# Side-chain replacements in a minibinder against an ABC transporter protein

The target is an ABC transporter domain-containing protein from Eubacteriales, and the sequence used here may be just one domain of it.

Target sequence: MIGFEKVSFSYPEREVIRDFSLVIPPGARIALMGPSGCGKTTLLRLLMGLERPAAGKITDPPRPVAAVFQEDRLLSHKTVLQNAALAAHREKEAAALLGRLGLCDVLAEYPAALSGGMKRRVAIVRALCTPAPLLALDEPFNGLDGQAKRQAAALILSEWTGAILLVTHLEEEAALLGAQIVPLKAL

Starting minibinder, 89 residues: MKSIDDRIEEVIRRLVDEEGKEAAKRFMRILARIMDNDSPLLRELIRDLMELDSDDDVKALAIEILYALANTGMGTRDQIERAYEELMR

Predicted structure:
Amino acid sequence: MIGFEKVSFSYPEREVIRDFSLVIPPGARIALMGPSGCGKTTLLRLLMGLERPAAGKITDPPRPVAAVFQEDRLLSHKTVLQNAALAAHREKEAAALLGRLGLCDVLAEYPAALSGGMKRRVAIVRALCTPAPLLALDEPFNGLDGQAKRQAAALILSEWTGAILLVTHLEEEAALLGAQIVPLKAL
Amino acid sequence: MKSIDDRIEEVIRRLVDEEGKEAAKRFMRILARIMDNDSPLLRELIRDLMELDSDDDVKALAIEILYALANTGMGTRDQIERAYEELMR
């Protein structure tokens, strides 16, 4: 099973995670919540192999991981459609999902032409088009108004059948995804 | 330990600034081989990078590619470190 087994992690001069354990069953929807700096994003990065634990281990590490991070990180020289289809190159599926988030008229545009909320929606579709056992969401709805947030959450629920690990500071976002809240404290 | 984001920028900027664009291009080819990924878009991105003629353009695109890969769970910390070690031996 995917999870954390007694994981600790530190940046220089600051311990961030101490002896953390969590099991993520297949299809589980879990929301990590806690104050700024308590290690929520760090736990996502550890799970994805972008950081190494200082102690403990990641059990059954998911590879690949579909992800939305706080920064959208779209390829500036590729179109909206190309960005959304990056991992699996399934342009027909990506176009359909982009259309469901109101982006059908910008498929051939480049990221520089998009608002921040539009870029966020492209990043969400890119993650949904990535074949993976887990979807990692780091504050995925930042920059979206309430209607856009609800539309994106509904799309995630309808199109994603694997596990979801959400980082958010808002209980309503956990509720939109039907995610069980796991609270974290800052060390 | 520096974050993966800081490590990405450090590696690419150092390679281009100290060794020139060809070192960064070689690093990216090594990393792509280590990742053993058959994505057509990844192959296209590597070709785009190889066709660039300026240090600044290579630096900017390489960083952009690595950030996008990290957001898809590719290019793990271990893979980046292995690619750098292979390049520098």

The site consists largely of target loops. It combines hydrophobic side chains (Leu50, Phe69, Leu75, Leu86) with basic ones (Arg45, Arg52, Arg73, Lys78, Arg126), alongside polar Ser76 and His77 and acidic Glu51.

Each variant alters the template, meaning the best binder so far, and is compared with it. All structures and outcomes come from computation, with none measured in the laboratory.

## p.Ser3Asn and p.Arg47Glu

Binder Ser3, in the N-terminal loop, only grazes target Tyr11, Arg45 and Glu51, while Arg47 in helix 3 has no lasting partner. The variant is predicted to bind better and becomes the template.

Asn3 rests against target Tyr11, and Glu47 makes no stable contact. The longer amide may fit the aromatic ring better, or the charge reversal may suit a basic site from a distance.

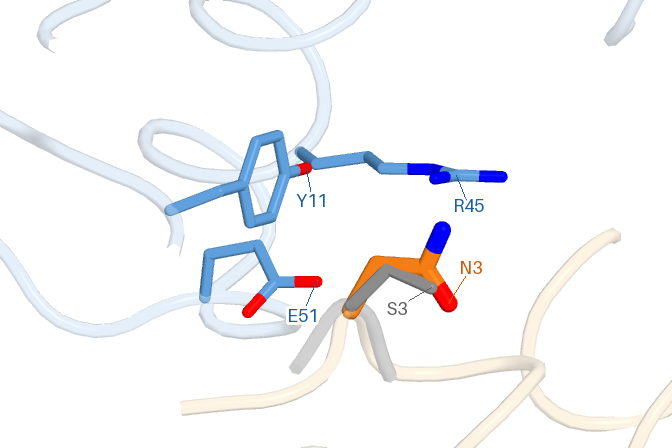
Binder p.Ser3Asn with target Tyr11, Arg45 and Glu51, showing the old side chain in gray, the new in orange and target residues in blue. Here and below, any dashes link polar atoms that lie close in one sampled model; the text goes by what most predictions agree on, which may be fewer bonds.

## p.Tyr67Asp and p.Asp78Gln

Tyr67 in binder helix 4 lies against target Arg73, and Asp78 in helix 5 forms a salt bridge with target Arg52. The predicted effect of replacing both is strongly negative.

Asp67 still touches target Arg73 but forms no salt bridge, and Gln78 disengages. Binder Asn3 and Ile4 also lose contacts. Removing both an aromatic surface and a charge pair plausibly unsettles the binder's seating.

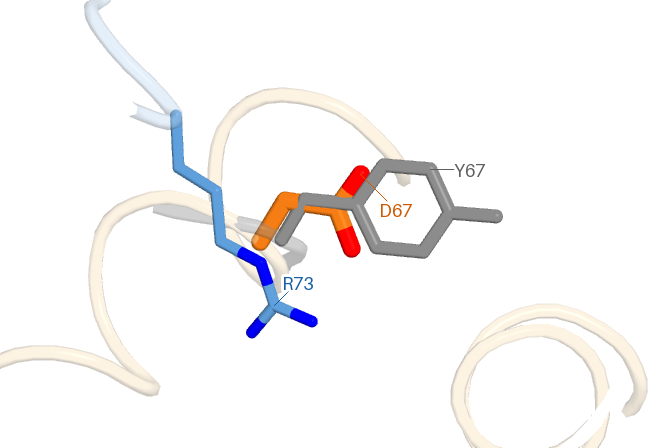
Binder p.Tyr67Asp beside target Arg73.

## p.Asn3Ser and p.Asn71Asp

Binder Asn3, against target Tyr11, reverts to serine. Asn71 in helix 4 contacts target Phe69 and Arg73 and hydrogen-bonds to the Glu71 backbone. This variant outperforms the template in silico, and both replacements are carried forward.

Asp71 stays on target Phe69 and forms a salt bridge with Arg73. Ser3 keeps the Tyr11 contact, and binder Met1 reaches target Arg52. Adding a complementary charge with almost no change of shape is the likely benefit, although that replacement is not tested alone.

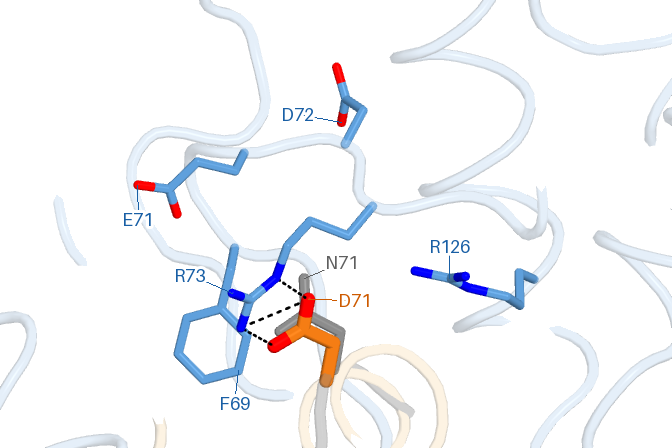
Binder p.Asn71Asp among target Phe69, Glu71, Asp72, Arg73 and Arg126.

## p.Asp48Thr and p.Arg77Gln

Asp48 in binder helix 3 hydrogen-bonds to target His77 and pairs with Lys78. Arg77 in helix 5 lies along target Gly49 to Arg52, making backbone hydrogen bonds and a salt bridge with Glu51. The variant is far inferior by the score.

Thr48 has no steady partner. Gln77 bonds to the backbone of target Gly49 and Arg52 but loses Glu51. Neutral polar groups appear to be poor substitutes for at least one of these charges.

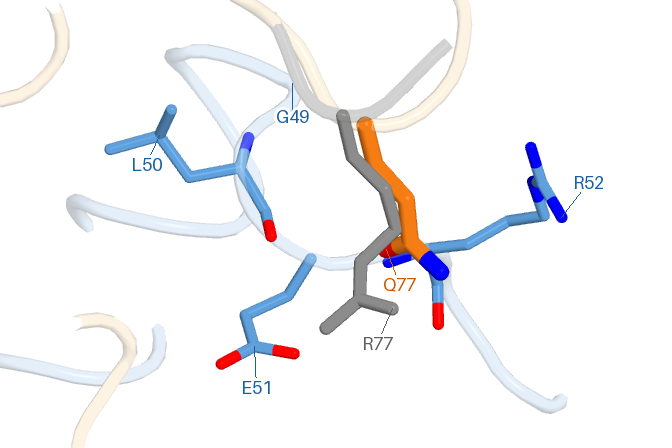
Binder p.Arg77Gln with target Gly49, Leu50, Glu51 and Arg52.

## p.Asp5Glu and p.Arg77Ile

Asp5 in binder helix 1 bridges target Arg45 and Arg73, while binder Arg77 pairs with target Glu51. Together the replacements are predicted to be damaging.

Glu5 preserves its salt bridges. Ile77 keeps the backbone bond to target Gly49 and touches Arg52, but cannot pair with Glu51. That loss is a likely cause, though binder Ile4, Asp48 and Ala70 also give up contacts.

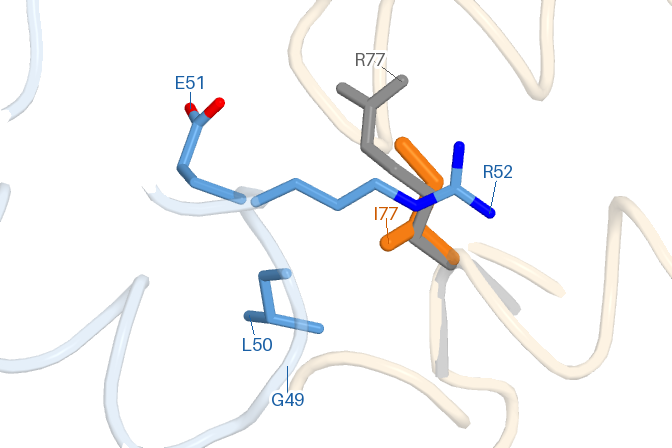
Binder p.Arg77Ile beside the target loop from Gly49 to Arg52.

## p.Asp48Asn and p.Glu64Val

Binder Asp48 engages target His77 and Lys78. Glu64 in helix 4 leans on target Leu75 and hydrogen-bonds to the side chain and backbone of Ser76. The variant is predicted to bind much worse.

No reliable pose emerges, so new contacts cannot be read. Asparagine lacks the charge and valine's side chain cannot accept hydrogen bonds, which may loosen the hold on this target loop.

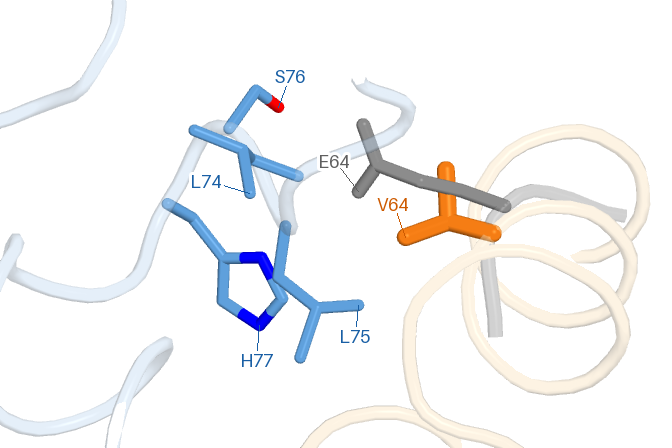
Binder p.Glu64Val, overlaid on the template's pose, with target Leu74 to His77.

## p.Asp5Ala and p.Asp71Asn

Both binder aspartates pair with target Arg73, and Asp5 also pairs with target Arg45. Neutralizing them has a large negative predicted effect.

Ala5 hardly reaches target Arg73. Asn71 contacts target Phe69, Arg73 and Arg126 and bonds to the backbone of Ala67 and Asp72. These contacts apparently cannot make up for the missing salt bridges.

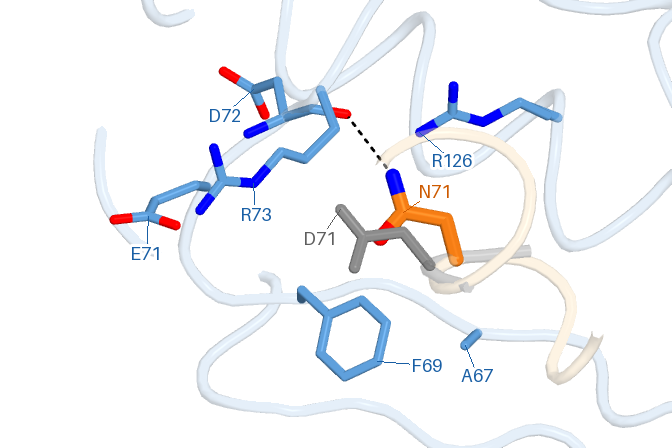
Binder p.Asp71Asn with target Ala67, Phe69, Asp72, Arg73 and Arg126.

## p.Glu44Trp and p.Asp48Arg

Glu44 and Asp48, a turn apart on binder helix 3, share target Lys78 as a salt-bridge partner. The variant underperforms severely in silico.

Its placement on the target is uncertain. A bulky ring and a positive charge now replace the acids that faced a lysine, so crowding and repulsion are reasonable suspects.

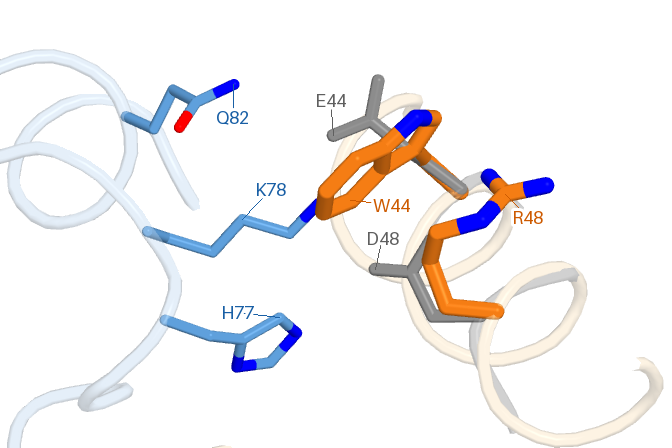
Binder p.Glu44Trp and p.Asp48Arg, overlaid on the template's pose, with target His77, Lys78 and Gln82.

## p.Tyr67Ile and p.Glu81Met

Binder Tyr67 rests on target Arg73, while Glu81 in helix 5 only brushes target Arg52. By the score, this variant is much inferior.

Ile67 still meets target Arg73, Met81 finds no stable partner, and binder Asp48 and Arg77 lose hydrogen bonding. A flat ring may suit the arginine better than either isoleucine or aspartate, but neither comparison isolates position 67.

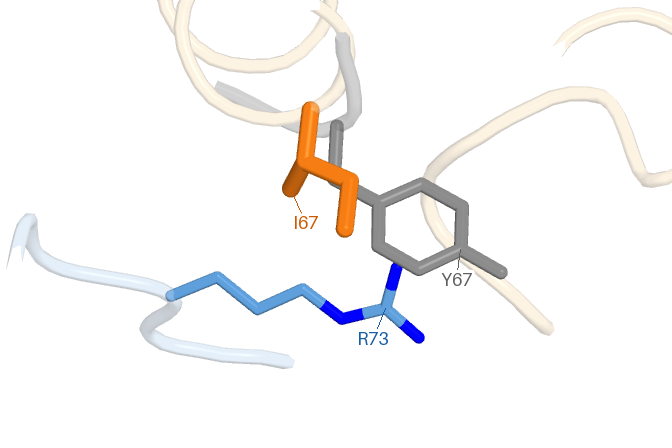
Binder p.Tyr67Ile next to target Arg73.

## p.Glu64Met and p.Asp71Lys

On binder helix 4, Glu64 hydrogen-bonds to target Ser76 and Asp71 pairs with target Arg73. The replacements are predicted to be highly damaging.

The complex cannot be modelled with confidence. Methionine probably fails to reproduce the carboxylate's hydrogen bonds, while lysine would bring a positive charge toward an arginine.

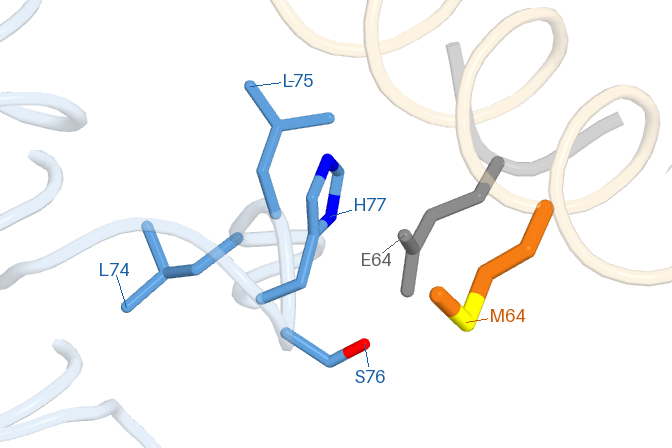
Binder p.Glu64Met, overlaid on the template's pose, with target Leu74 to His77.

## p.Leu41Ser and p.Ala70Leu

Leu41 in binder helix 3 sits against target Lys78, Gln82 and Leu86, and Ala70 in helix 4 meets target Leu50. Predicted binding is far worse.

There is no trustworthy pose to inspect. Serine may leave a hydrophobic patch uncovered, and leucine may be too large for the space alanine occupies.

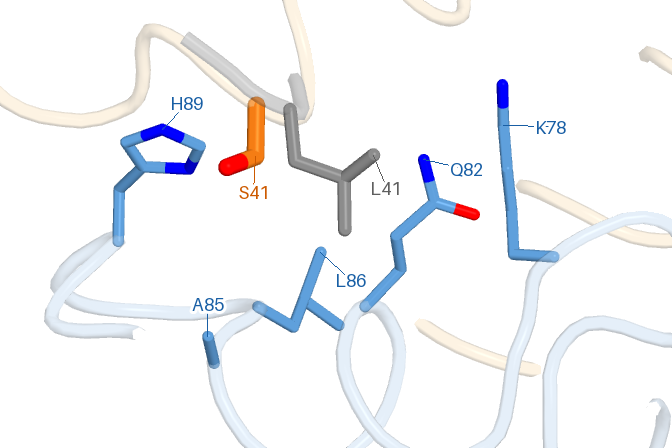
Binder p.Leu41Ser, overlaid on the template's pose, with target Lys78, Gln82, Ala85, Leu86 and His89.

## p.Asp5Val and p.Glu64Asp

Binder Asp5 pairs with target Arg45 and Arg73, and binder Glu64 spans target Leu75 and Ser76. In silico, the variant underperforms by a wide margin.

Val5 merely skims the arginines. Asp64 still hydrogen-bonds to target Ser76, but loses its backbone and Leu75. Lost charge at position 5 and shorter reach at position 64 could both contribute: conserving a charge need not conserve its contacts.

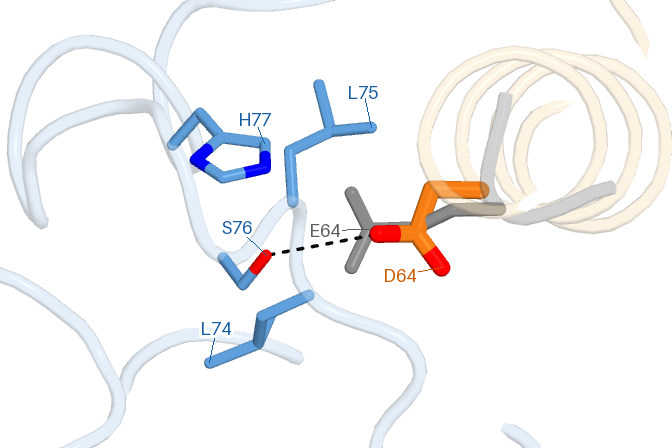
Binder p.Glu64Asp with target Leu74, Leu75, Ser76 and His77.

## p.Asp71Ser and p.Arg77Lys

Binder Asp71 contacts target Phe69 and Arg73. Binder Arg77 lies on target Leu50 and Arg52 while pairing with Glu51. The predicted effect is negative.

Ser71 keeps target Phe69 and bonds to Ala67 and Arg126, but the Arg73 salt bridge is gone. Lys77 retains target Gly49 and Glu51 yet loses Leu50 and Arg52. The cost may lie in the missing acid, the loss of arginine's broad guanidinium group, or both.

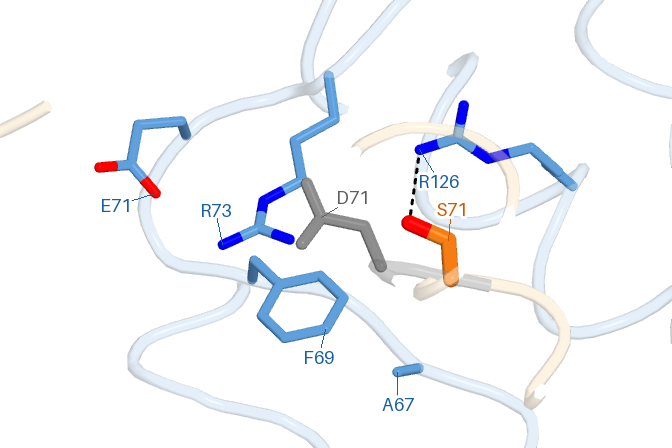
Binder p.Asp71Ser among target Ala67, Phe69, Glu71, Arg73 and Arg126.

## p.Leu41Ile and p.Gly75Ala

Binder Leu41 contacts target Lys78, Gln82 and Leu86, and Gly75, in the loop before helix 5, grazes target Leu50. This pair is predicted to be advantageous and enters the template.

Ile41 exchanges target Lys78 for Ala85 while keeping its other partners, and Ala75 remains peripheral. Binder Arg77 now lies near the like-charged target Arg52. Isoleucine may fit the target helix better, or alanine may stiffen the binder loop; their effects cannot be separated.

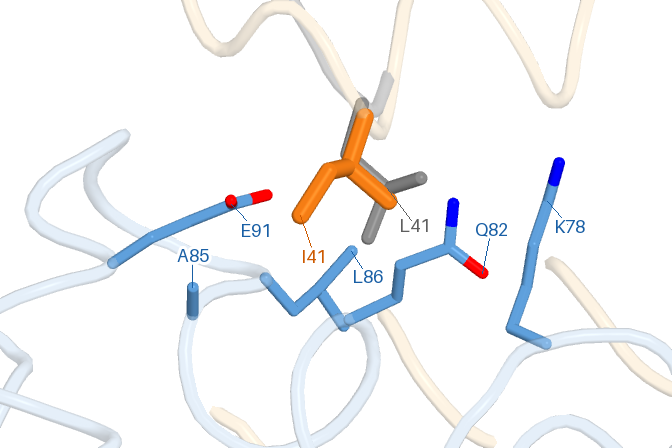
Binder p.Leu41Ile with target Lys78, Gln82, Ala85 and Leu86.

## p.Met1Trp and p.Ser3Phe

At the binder's N-terminus, Met1 touches target Arg52 and Ser3 touches target Tyr11. With aromatic residues at both positions, the design is predicted to bind far worse.

Trp1 moves to target Arg14, Phe3 has no lasting contact, and binder Ile4 loses its hydrogen bond to target Glu51. The large rings seem to displace the terminus.

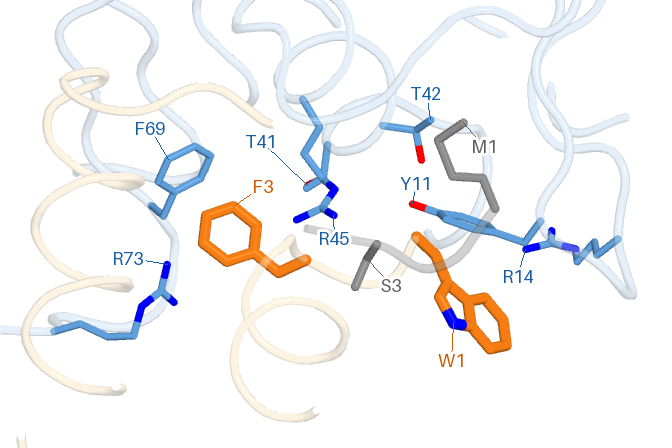
Binder p.Met1Trp and p.Ser3Phe, with the template overlaid on the new pose and target residues including Tyr11, Arg14 and Arg45.

## p.Ala68Glu and p.Asp71Gly

Ala68 in binder helix 4 sits on target Leu75, and binder Asp71 engages target Phe69 and Arg73. The variant is greatly inferior by the score.

Glu68 contacts target Leu75 and Leu86 and pairs with Arg126, whereas Gly71 scarcely meets Ala67 and Phe69. The new salt bridge may be outweighed by losing the one to Arg73, by placing charge among leucines, or by glycine's tendency to weaken helices.

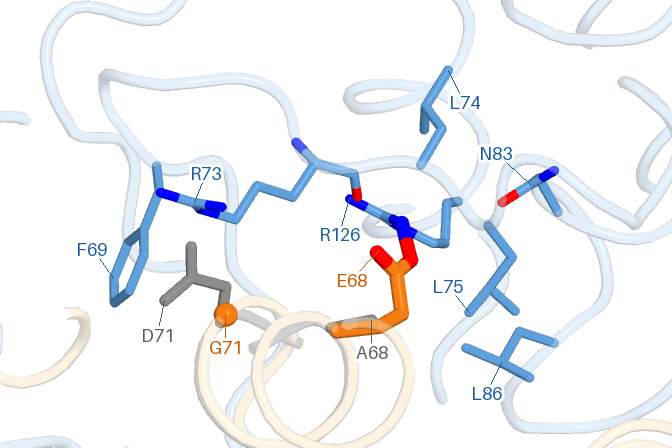
Binder p.Ala68Glu and p.Asp71Gly with target Phe69, Arg73, Leu75, Leu86 and Arg126.

## The final design and the target's preferences

The best design carries p.Leu41Ile, p.Arg47Glu, p.Asn71Asp and p.Gly75Ala, with serine restored at position 3. It is predicted to bind far better than the starting design, and its interface is modelled with confidence.

Final sequence: MKSIDDRIEEVIRRLVDEEGKEAAKRFMRILARIMDNDSPILRELIEDLMELDSDDDVKALAIEILYALADTGMATRDQIERAYEELMR

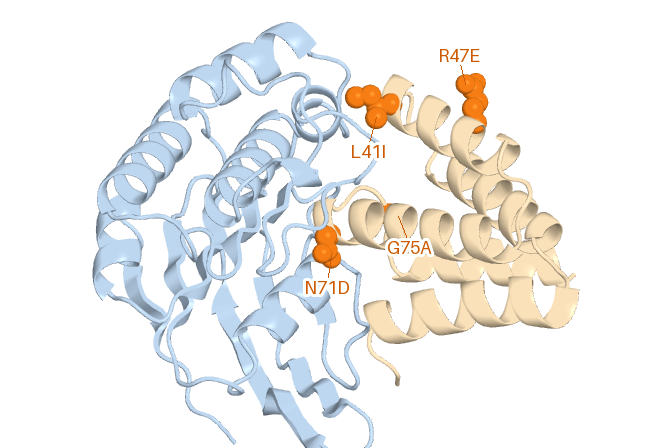
The final complex, with the target pale blue, the binder pale orange and side chains that differ from the start as orange spheres.

Because replacements come in pairs, preferences at single positions remain inferences. Above all, the predictions favor binder acids facing the target's basic residues: Asp5 toward Arg45 and Arg73, Asp71 toward Arg73, Glu44 and Asp48 toward Lys78, and Asp78 toward Arg52. They also favor the reach of Glu64 toward target Ser76, and Arg77 along target Gly49 to Glu51.

For packing, they favor a branched hydrophobic residue such as Ile41 against target Ala85 and Leu86, aromatic Tyr67 on target Arg73, and small Ala68 and Ala70 on target Leu75 and Leu50, respectively. They disfavor neutralizing or reversing the interface acids, shortening Glu64, exchanging Arg77 even for lysine, and adding bulky aromatic rings to the binder's N-terminus.